Designing a minibinder against Protein hit

The target is Protein hit from the endosymbiont GvMRE of Glomus versiforme.

Target sequence: MSNCPFCQIIKGEISAHIVAKDEKNKCLAFLDINPNSKGHTLIISTKVKEHAKNITELEEEDWNSILPLLKKVVEKLQNVFKPQGFNFITNMGEEAYQSVFHFHLHIIPKYGKKEEEKGFVWKVQKEKSIDLVTQAANKLKIELTKLN

Starting minibinder, 66 residues: GKRPPKWKLVYRFNVKGRAVWIAQNLRDPNKVLLFASRRGETFVRRIRLDRLKKMSPEEILDFVLQ

Modelled complex:
């Protein structure tokens, strides 16, 4: 048995609530079992052997299949739950909260204040960000652009 | 083929900054699979439900990763 739970979903060994599938079977969408908000959905690539662990390992063809499926999922979630917006998140690395090393994209509906406690919360850094930006630009050796 | 799934993911929790995923057998609820990852490698171990219920989250993580 594969050690990857998402591969087991693809193989049909572990059940999931399928929201939608790509017509070419390159990716599929299913509900997260611990949703951050009502309708929280995952899109995974369906390649099981030597699958991409994160977004940087996806082949271009696999990435290209994800956007049409994402649009279909968003349309379904908008029609049924009418959220105020969405966050689209893919985590890379354990410190960035990646727990399954099979590429997956979170689709997290955001609702108004009544459901804000359930969903993604953007934390703004309190300290001045200009020093951080300048330090990053220096290390990356890039310059501030000039607007005409 | 046409066989139904054998397992259902039933829960996920975090401990020591790592997630543990729990799957339960659909035909024998006493059979449980535990998944956890370390350094990009995923580990899976089988356990009985009654043993799992006696373990702390930290013990469960250590069990899966060993």
């Amino acid at each position: 048995m594969s050690n990857c739970p998402f591969c087991q979903i693809i193989k049909g060994e572990i059940s999931a609530h399928i929201v939608a599938k790509d017509e070419k079977n390159k990716c599929l969408a299913f509900l997260d079992i611990n949703p951050n908000s009502k309708g929280h959905t995952l899109i995974i690539s369906t390649k099981v052997k030597e699958h991409a662990k994160n977004i940087t390992e996806l082949e271009e063809e696999d990435w290209n299949s994800i956007l049409p499926l994402l649009k279909k999922v968003v349309e379904k979630l908008q029609n049924v739950f009418k959220p105020q917006g969405f966050n689209f998140i893919t985590n890379m690395g354990e410190e960035a909260y990646q727990s399954v090393f099979h590429f997956h994209l979170h689709i997290i509906p955001k609702y108004g204040k009544k459901e804000e406690e359930k969903g993604f919360v953007w934390k703004v850094q309190k300290e001045k960000s200009i020093d951080l930006v300048t330090q990053a630009a220096n290390k990356l050796k890039i310059e501030l652009t000039k607007l005409n | 083929g046409k066989r139904p799934p054998k397992w259902k993911l039933v829960y996920r929790f975090n401990v020591k900054g790592r997630a543990v995923w729990i799957a339960q057998n659909l035909r024998d609820p006493n059979k449980v699979l535990l998944f956890a990852s370390r350094r990009g490698e995923t580990f899976v171990r089988r356990i009985r439900l009654d043993r799992l219920k006696k373990m702390s989250p930290e013990e469960i993580l250590d069990f899966v990763l060993q």

The binder meets the target with four strands and nearby loops. Binder K6 and W7 form backbone hydrogen bonds along the target's E13 to S15 loop. Binder F35 rests on target N3, P5 and I14, while binder W21 lies against target F6, I33 and V100. Binder R12 and R18 form salt bridges with target D32 and E94, respectively.

All structures and effects on binding here are computed, not measured. Each mutant carries binder substitutions made in the current lead, initially the starting design.

1. Problem: Where does R46H stand against the current lead? Solution: Level in predicted binding, so it is set aside. Neither arginine nor histidine at this strand 4 position makes steady contact with the target.

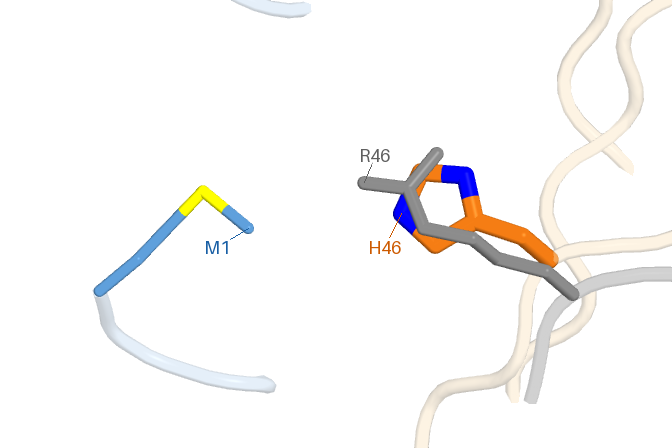
R46H near target M1, with the old side chain gray, the new one orange and the target blue. Only one of the repeated predictions is pictured each time, with dashes for its possible hydrogen bonds; the text goes by what most predictions agree on, which may be fewer bonds.

2. Problem: If we make T42N, do we lose affinity? Solution: No, a gain is predicted, and this mutant becomes the current lead. On strand 4, threonine contacts only target N3. Asparagine fits against target N3, C4 and F101 and hydrogen-bonds to the F101 backbone, so its longer reach probably helps. Binder G40 also gains a backbone hydrogen bond to target K53, while binder W21 leaves target F6.

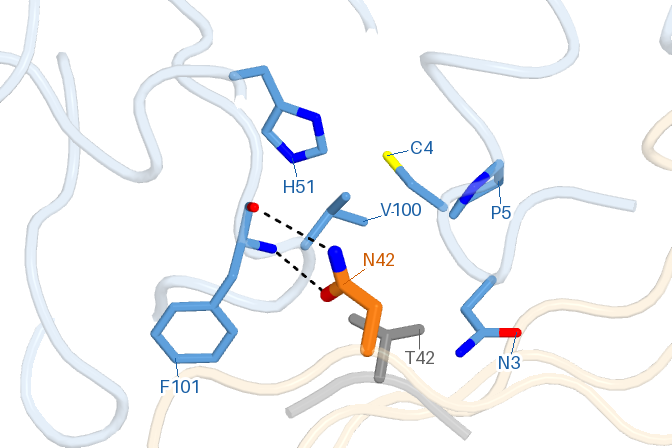
T42N with target N3, C4 and F101.

3. Problem: Tighter or looser binding after R18Y and A23V? Solution: Neither, as modelled, and the current lead stays. On strand 2, tyrosine gives up the salt bridge with target E94, while valine sits more fully against target I14 than alanine does. The effects may cancel, or both may be small.

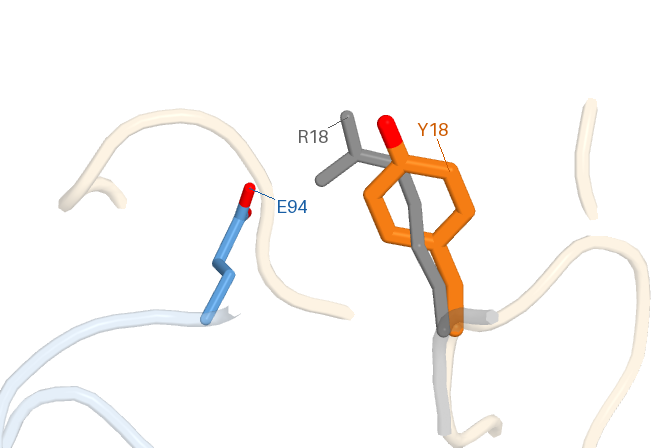
R18Y beside target E94.

4. Problem: How does F35L compare with the current lead? Solution: It is predicted to fall far behind and is dropped. From strand 3, phenylalanine covers target N3, C4, P5, Q8 and I14. With leucine, the binder cannot be placed reliably, suggesting that this patch needs a broad, flat ring as well as hydrophobicity.

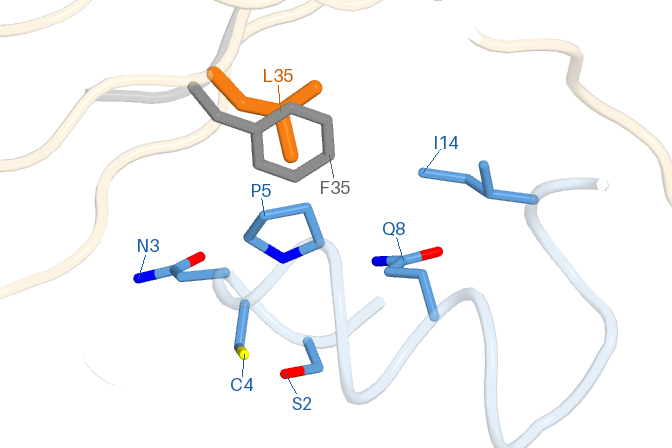
F35L with target N3, C4, P5, Q8 and I14.

5. Problem: Does R18K cost affinity? Solution: No, predicted affinity is kept, and the current lead is unchanged. Lysine preserves the positive charge and the salt bridge with target E94.

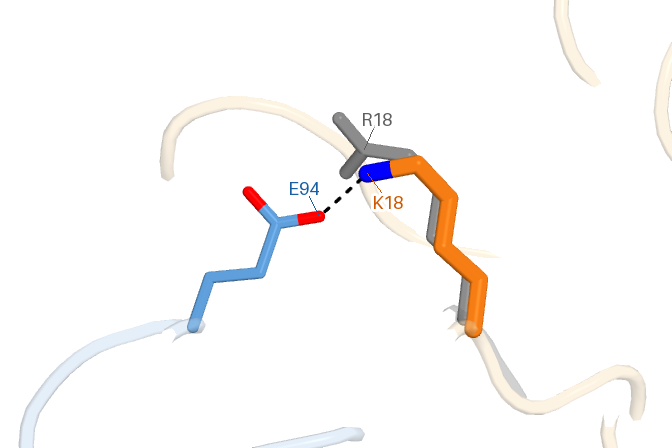
R18K beside target E94.

6. Problem: Tighter or looser after W21F and F35L? Solution: Far looser by prediction, so neither is kept. In the current lead, tryptophan on strand 2 touches target I33 and V100, but the mutant has no trustworthy arrangement to compare. F35L alone is similarly damaging, leaving the effect of W21F unknown.

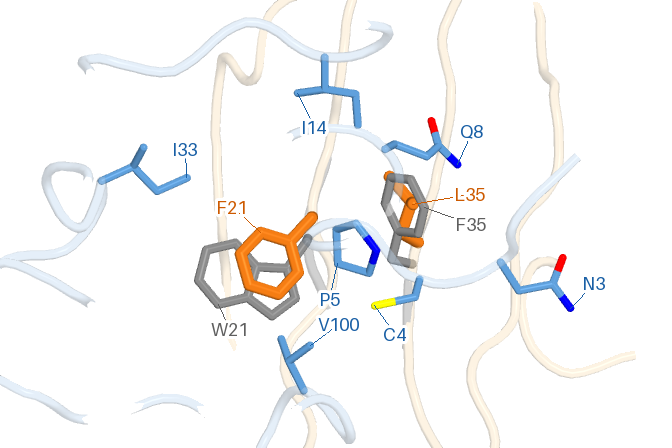
W21F and F35L with target P5, I14, I33 and V100.

7. Problem: Where does F35Q stand? Solution: Far behind the current lead in predicted binding, and it is discarded. No dependable complex emerges. A flexible, polar amide is probably a poor replacement for a ring lying on nonpolar target P5 and I14.

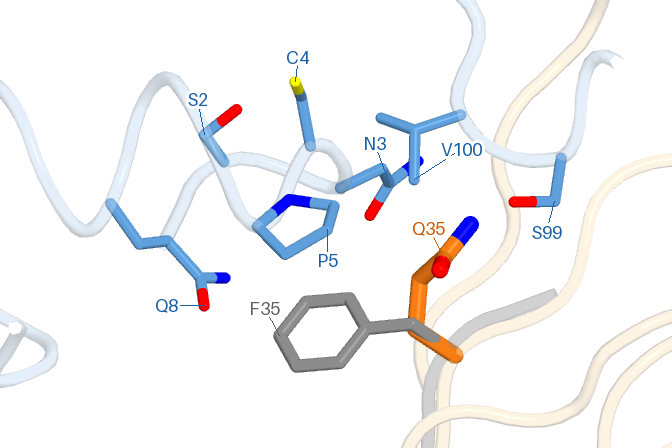
F35Q with target N3, C4, P5 and Q8.

8. Problem: If we make F35H, do we lose affinity? Solution: Yes, predicted affinity falls, so phenylalanine stays. Histidine still rests on target P5 and hydrogen-bonds to target Q8, but loses target N3, C4 and I14. The setback is milder than with leucine or glutamine, perhaps because a smaller, polar ring preserves part of the fit.

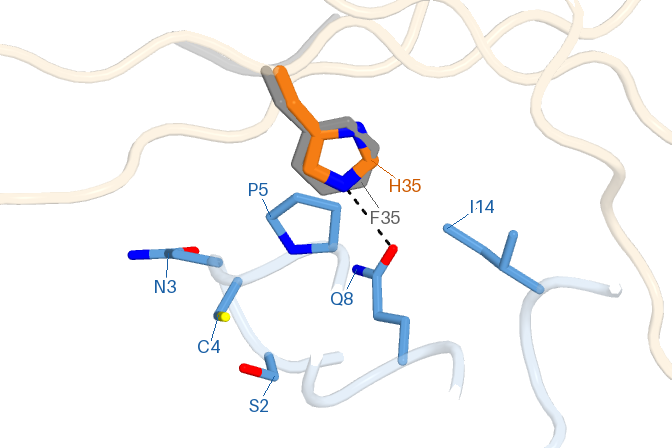
F35H with target N3, C4, P5, Q8 and I14.

9. Problem: Tighter or looser after K8Y and A19Q? Solution: Looser, as computed, and both are dropped. Position 8 on strand 1 only grazes target I14 and S15 with either side chain. Glutamine on strand 2 adds a hydrogen bond to target S99, and binder R12 regains its salt bridge with target D32, but binder W7 loses its backbone bond to target S15. That loss may outweigh the gains, though neither substitution can be singled out.

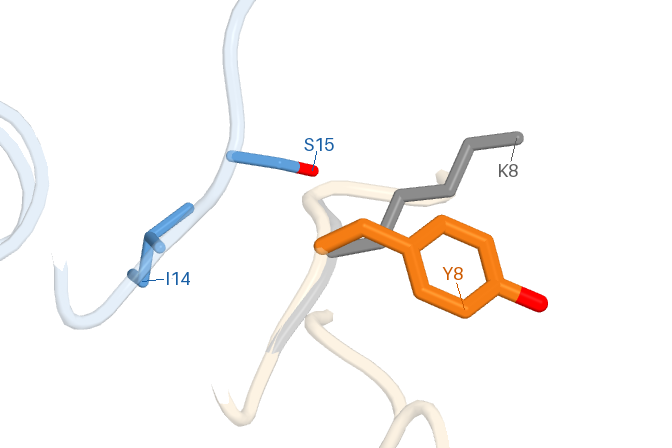
K8Y beside target I14 and S15.

10. Problem: Where does the mutant with A23I and E41A stand? Solution: Behind the current lead by prediction, so it is not kept. Isoleucine presses on target I14, while binder F35 loses contact with target Q8 and I14. E41A, on strand 4, removes a salt bridge with target K53. Crowding, the lost charge pair or both could be responsible.

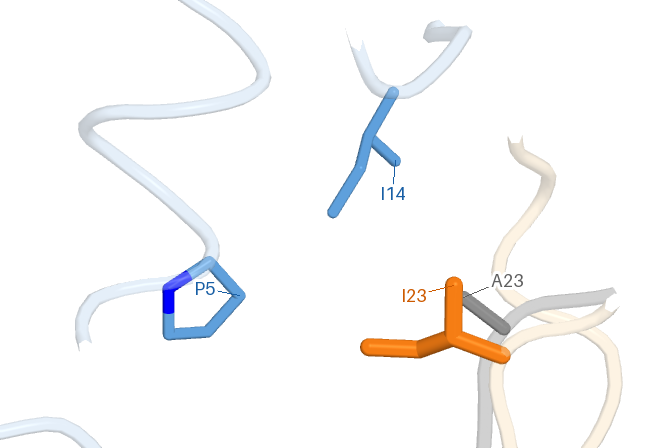
A23I with target P5 and I14.

11. Problem: Do R12M and W21Y cost affinity? Solution: No, modelled affinity rises, making this the current lead. On strand 1, methionine settles against target N34, which arginine only brushes in the preceding lead. Tyrosine keeps tryptophan's contacts with target I33 and V100 and hydrogen-bonds to target S99. A ring bearing a hydroxyl seems suited to this mixed surface, but either substitution could supply the gain.

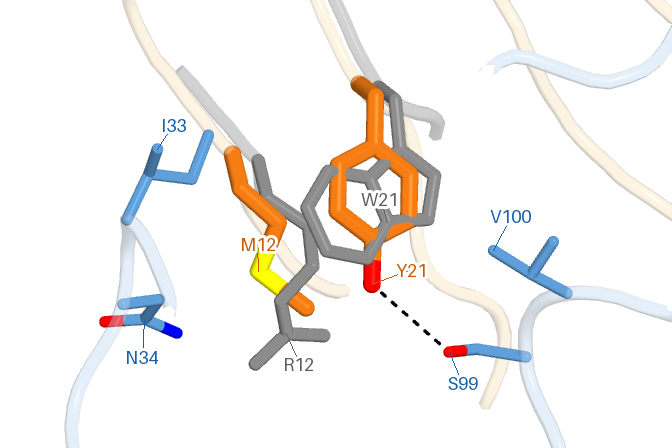
R12M and W21Y with target I33, N34, S99 and V100.

12. Problem: Tighter or looser after F35A and S37D? Solution: Far looser is the prediction, and both are rejected. Alanine removes the ring, while aspartate puts a charge on strand 3 where serine touches target F101 and bonds to the target S99 backbone. Either could hurt, and the modelled placement is too uncertain to tell.

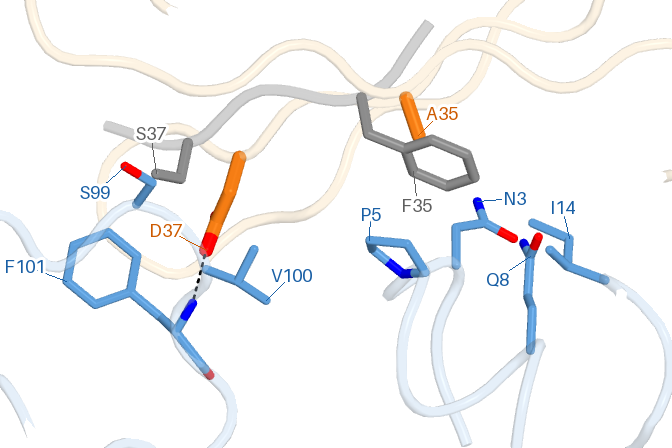
F35A and S37D with target P5, I14, S99 and F101.

13. Problem: How does P5K with F35M compare with the current lead? Solution: It is predicted to trail far behind and is discarded. The binder's loop proline normally leans on target I14 and S15, but this mutant finds no convincing fit. Losing the F35 ring is a likely cause given earlier mutants, although P5K may contribute.

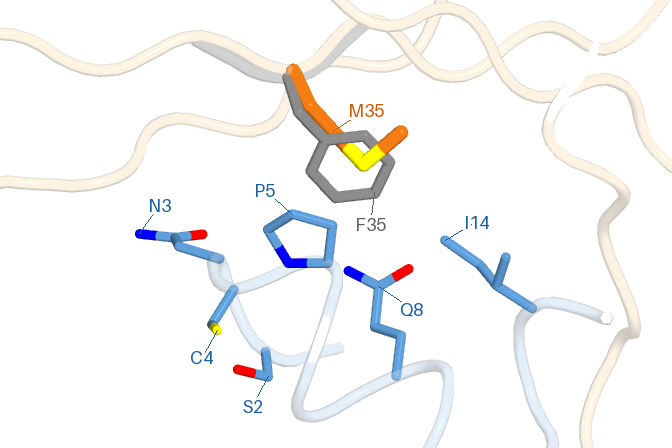
F35M with target N3, P5, Q8 and I14.

14. Problem: If we make K6R and L9F, do we lose affinity? Solution: No, expected affinity holds, and the current lead stays. The loop arginine keeps the backbone bond with target E13 and adds a salt bridge to it. On strand 1, phenylalanine retains leucine's contacts with target I14 and I33 and also reaches target P5 and I9. The contacts do not explain why no gain follows.

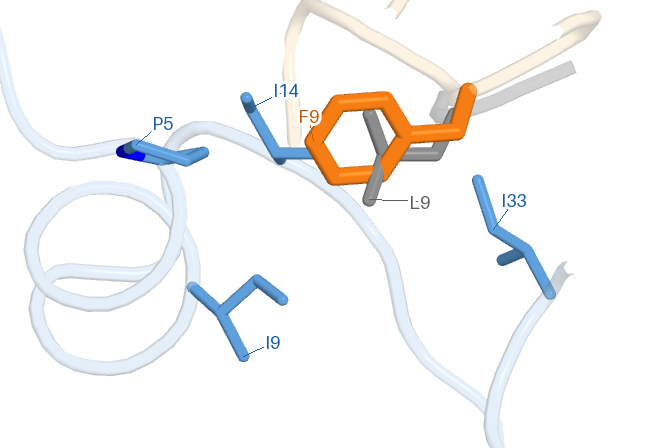
L9F with target P5, I9, I14 and I33.

15. Problem: Tighter or looser after N14R and S37A? Solution: Tighter by prediction, and this becomes the current lead. Asparagine on strand 1 has no steady target partner, whereas the longer arginine hydrogen-bonds to the backbone of target Y97. Alanine gives up serine's bond to target S99 but stays against target F101, and binder A19 now meets target S99. The new contacts may outweigh the lost bond, but the substitutions' shares are unknown.

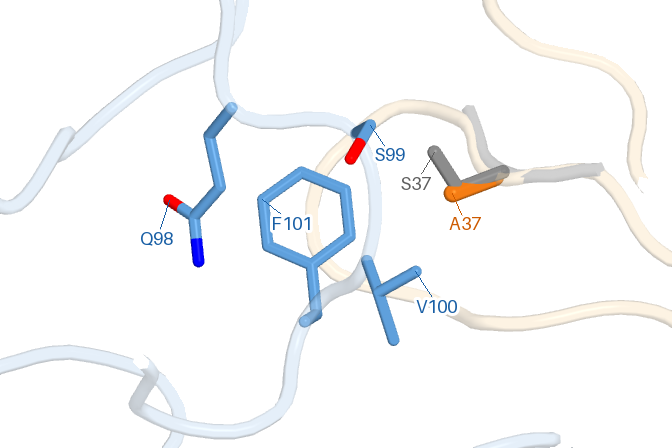
S37A with target Q98, S99, V100 and F101.

16. Problem: Where does K8P stand against the current lead? Solution: Far behind in predicted binding, so lysine stays. Both residues only skim target I14 and S15. However, proline restricts the backbone and lacks an amide hydrogen, so it may distort strand 1. Consistent with that, binder R14 loses its bond to target Y97 and binder A19 leaves target S99.

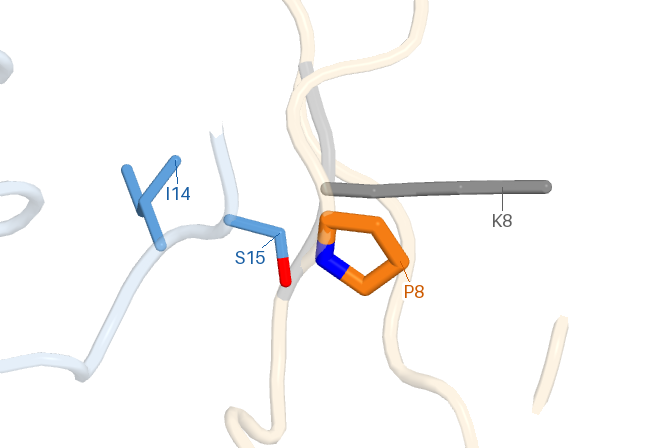
K8P beside target I14 and S15.

The best design is mutant 15, which carries R12M, N14R, W21Y, S37A and T42N. It is predicted to bind far better than the start, with a confidently modelled interface.

Final sequence: GKRPPKWKLVYMFRVKGRAVYIAQNLRDPNKVLLFAARRGENFVRRIRLDRLKKMSPEEILDFVLQ

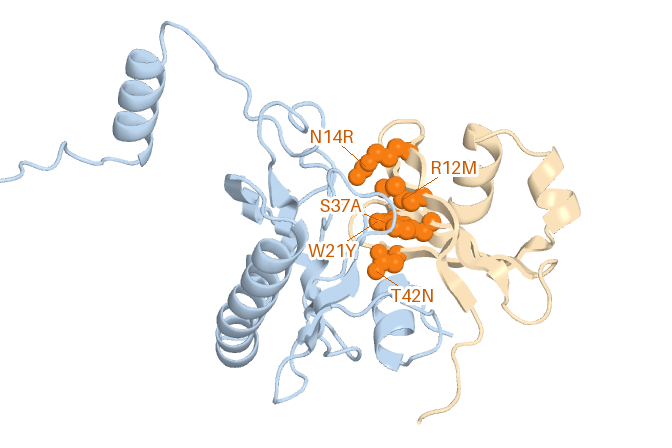
The final complex, with the target pale blue, the binder pale orange and side chains that differ from the start as orange spheres.

The predictions favor, above all, phenylalanine at binder position 35, covering the patch around target P5 and I14. They also favor asparagine at 42, whose amide reaches the target F101 backbone. Other preferences come as pairs: methionine at 12 with tyrosine at 21, against target I33, N34, S99 and V100, and a long hydrogen-bond donor, arginine, at 14 with a small alanine at 37. Backbone bonds from binder K6 and W7 hold the target's E13 to S15 loop, and binder position 18 accepts either arginine or lysine opposite target E94.

The predictions disfavor aliphatic or polar replacements for binder F35 and proline at position 8. Less certainly, they argue against pairing K8Y with A19Q, or added bulk at 23 with loss of the negative charge at 41.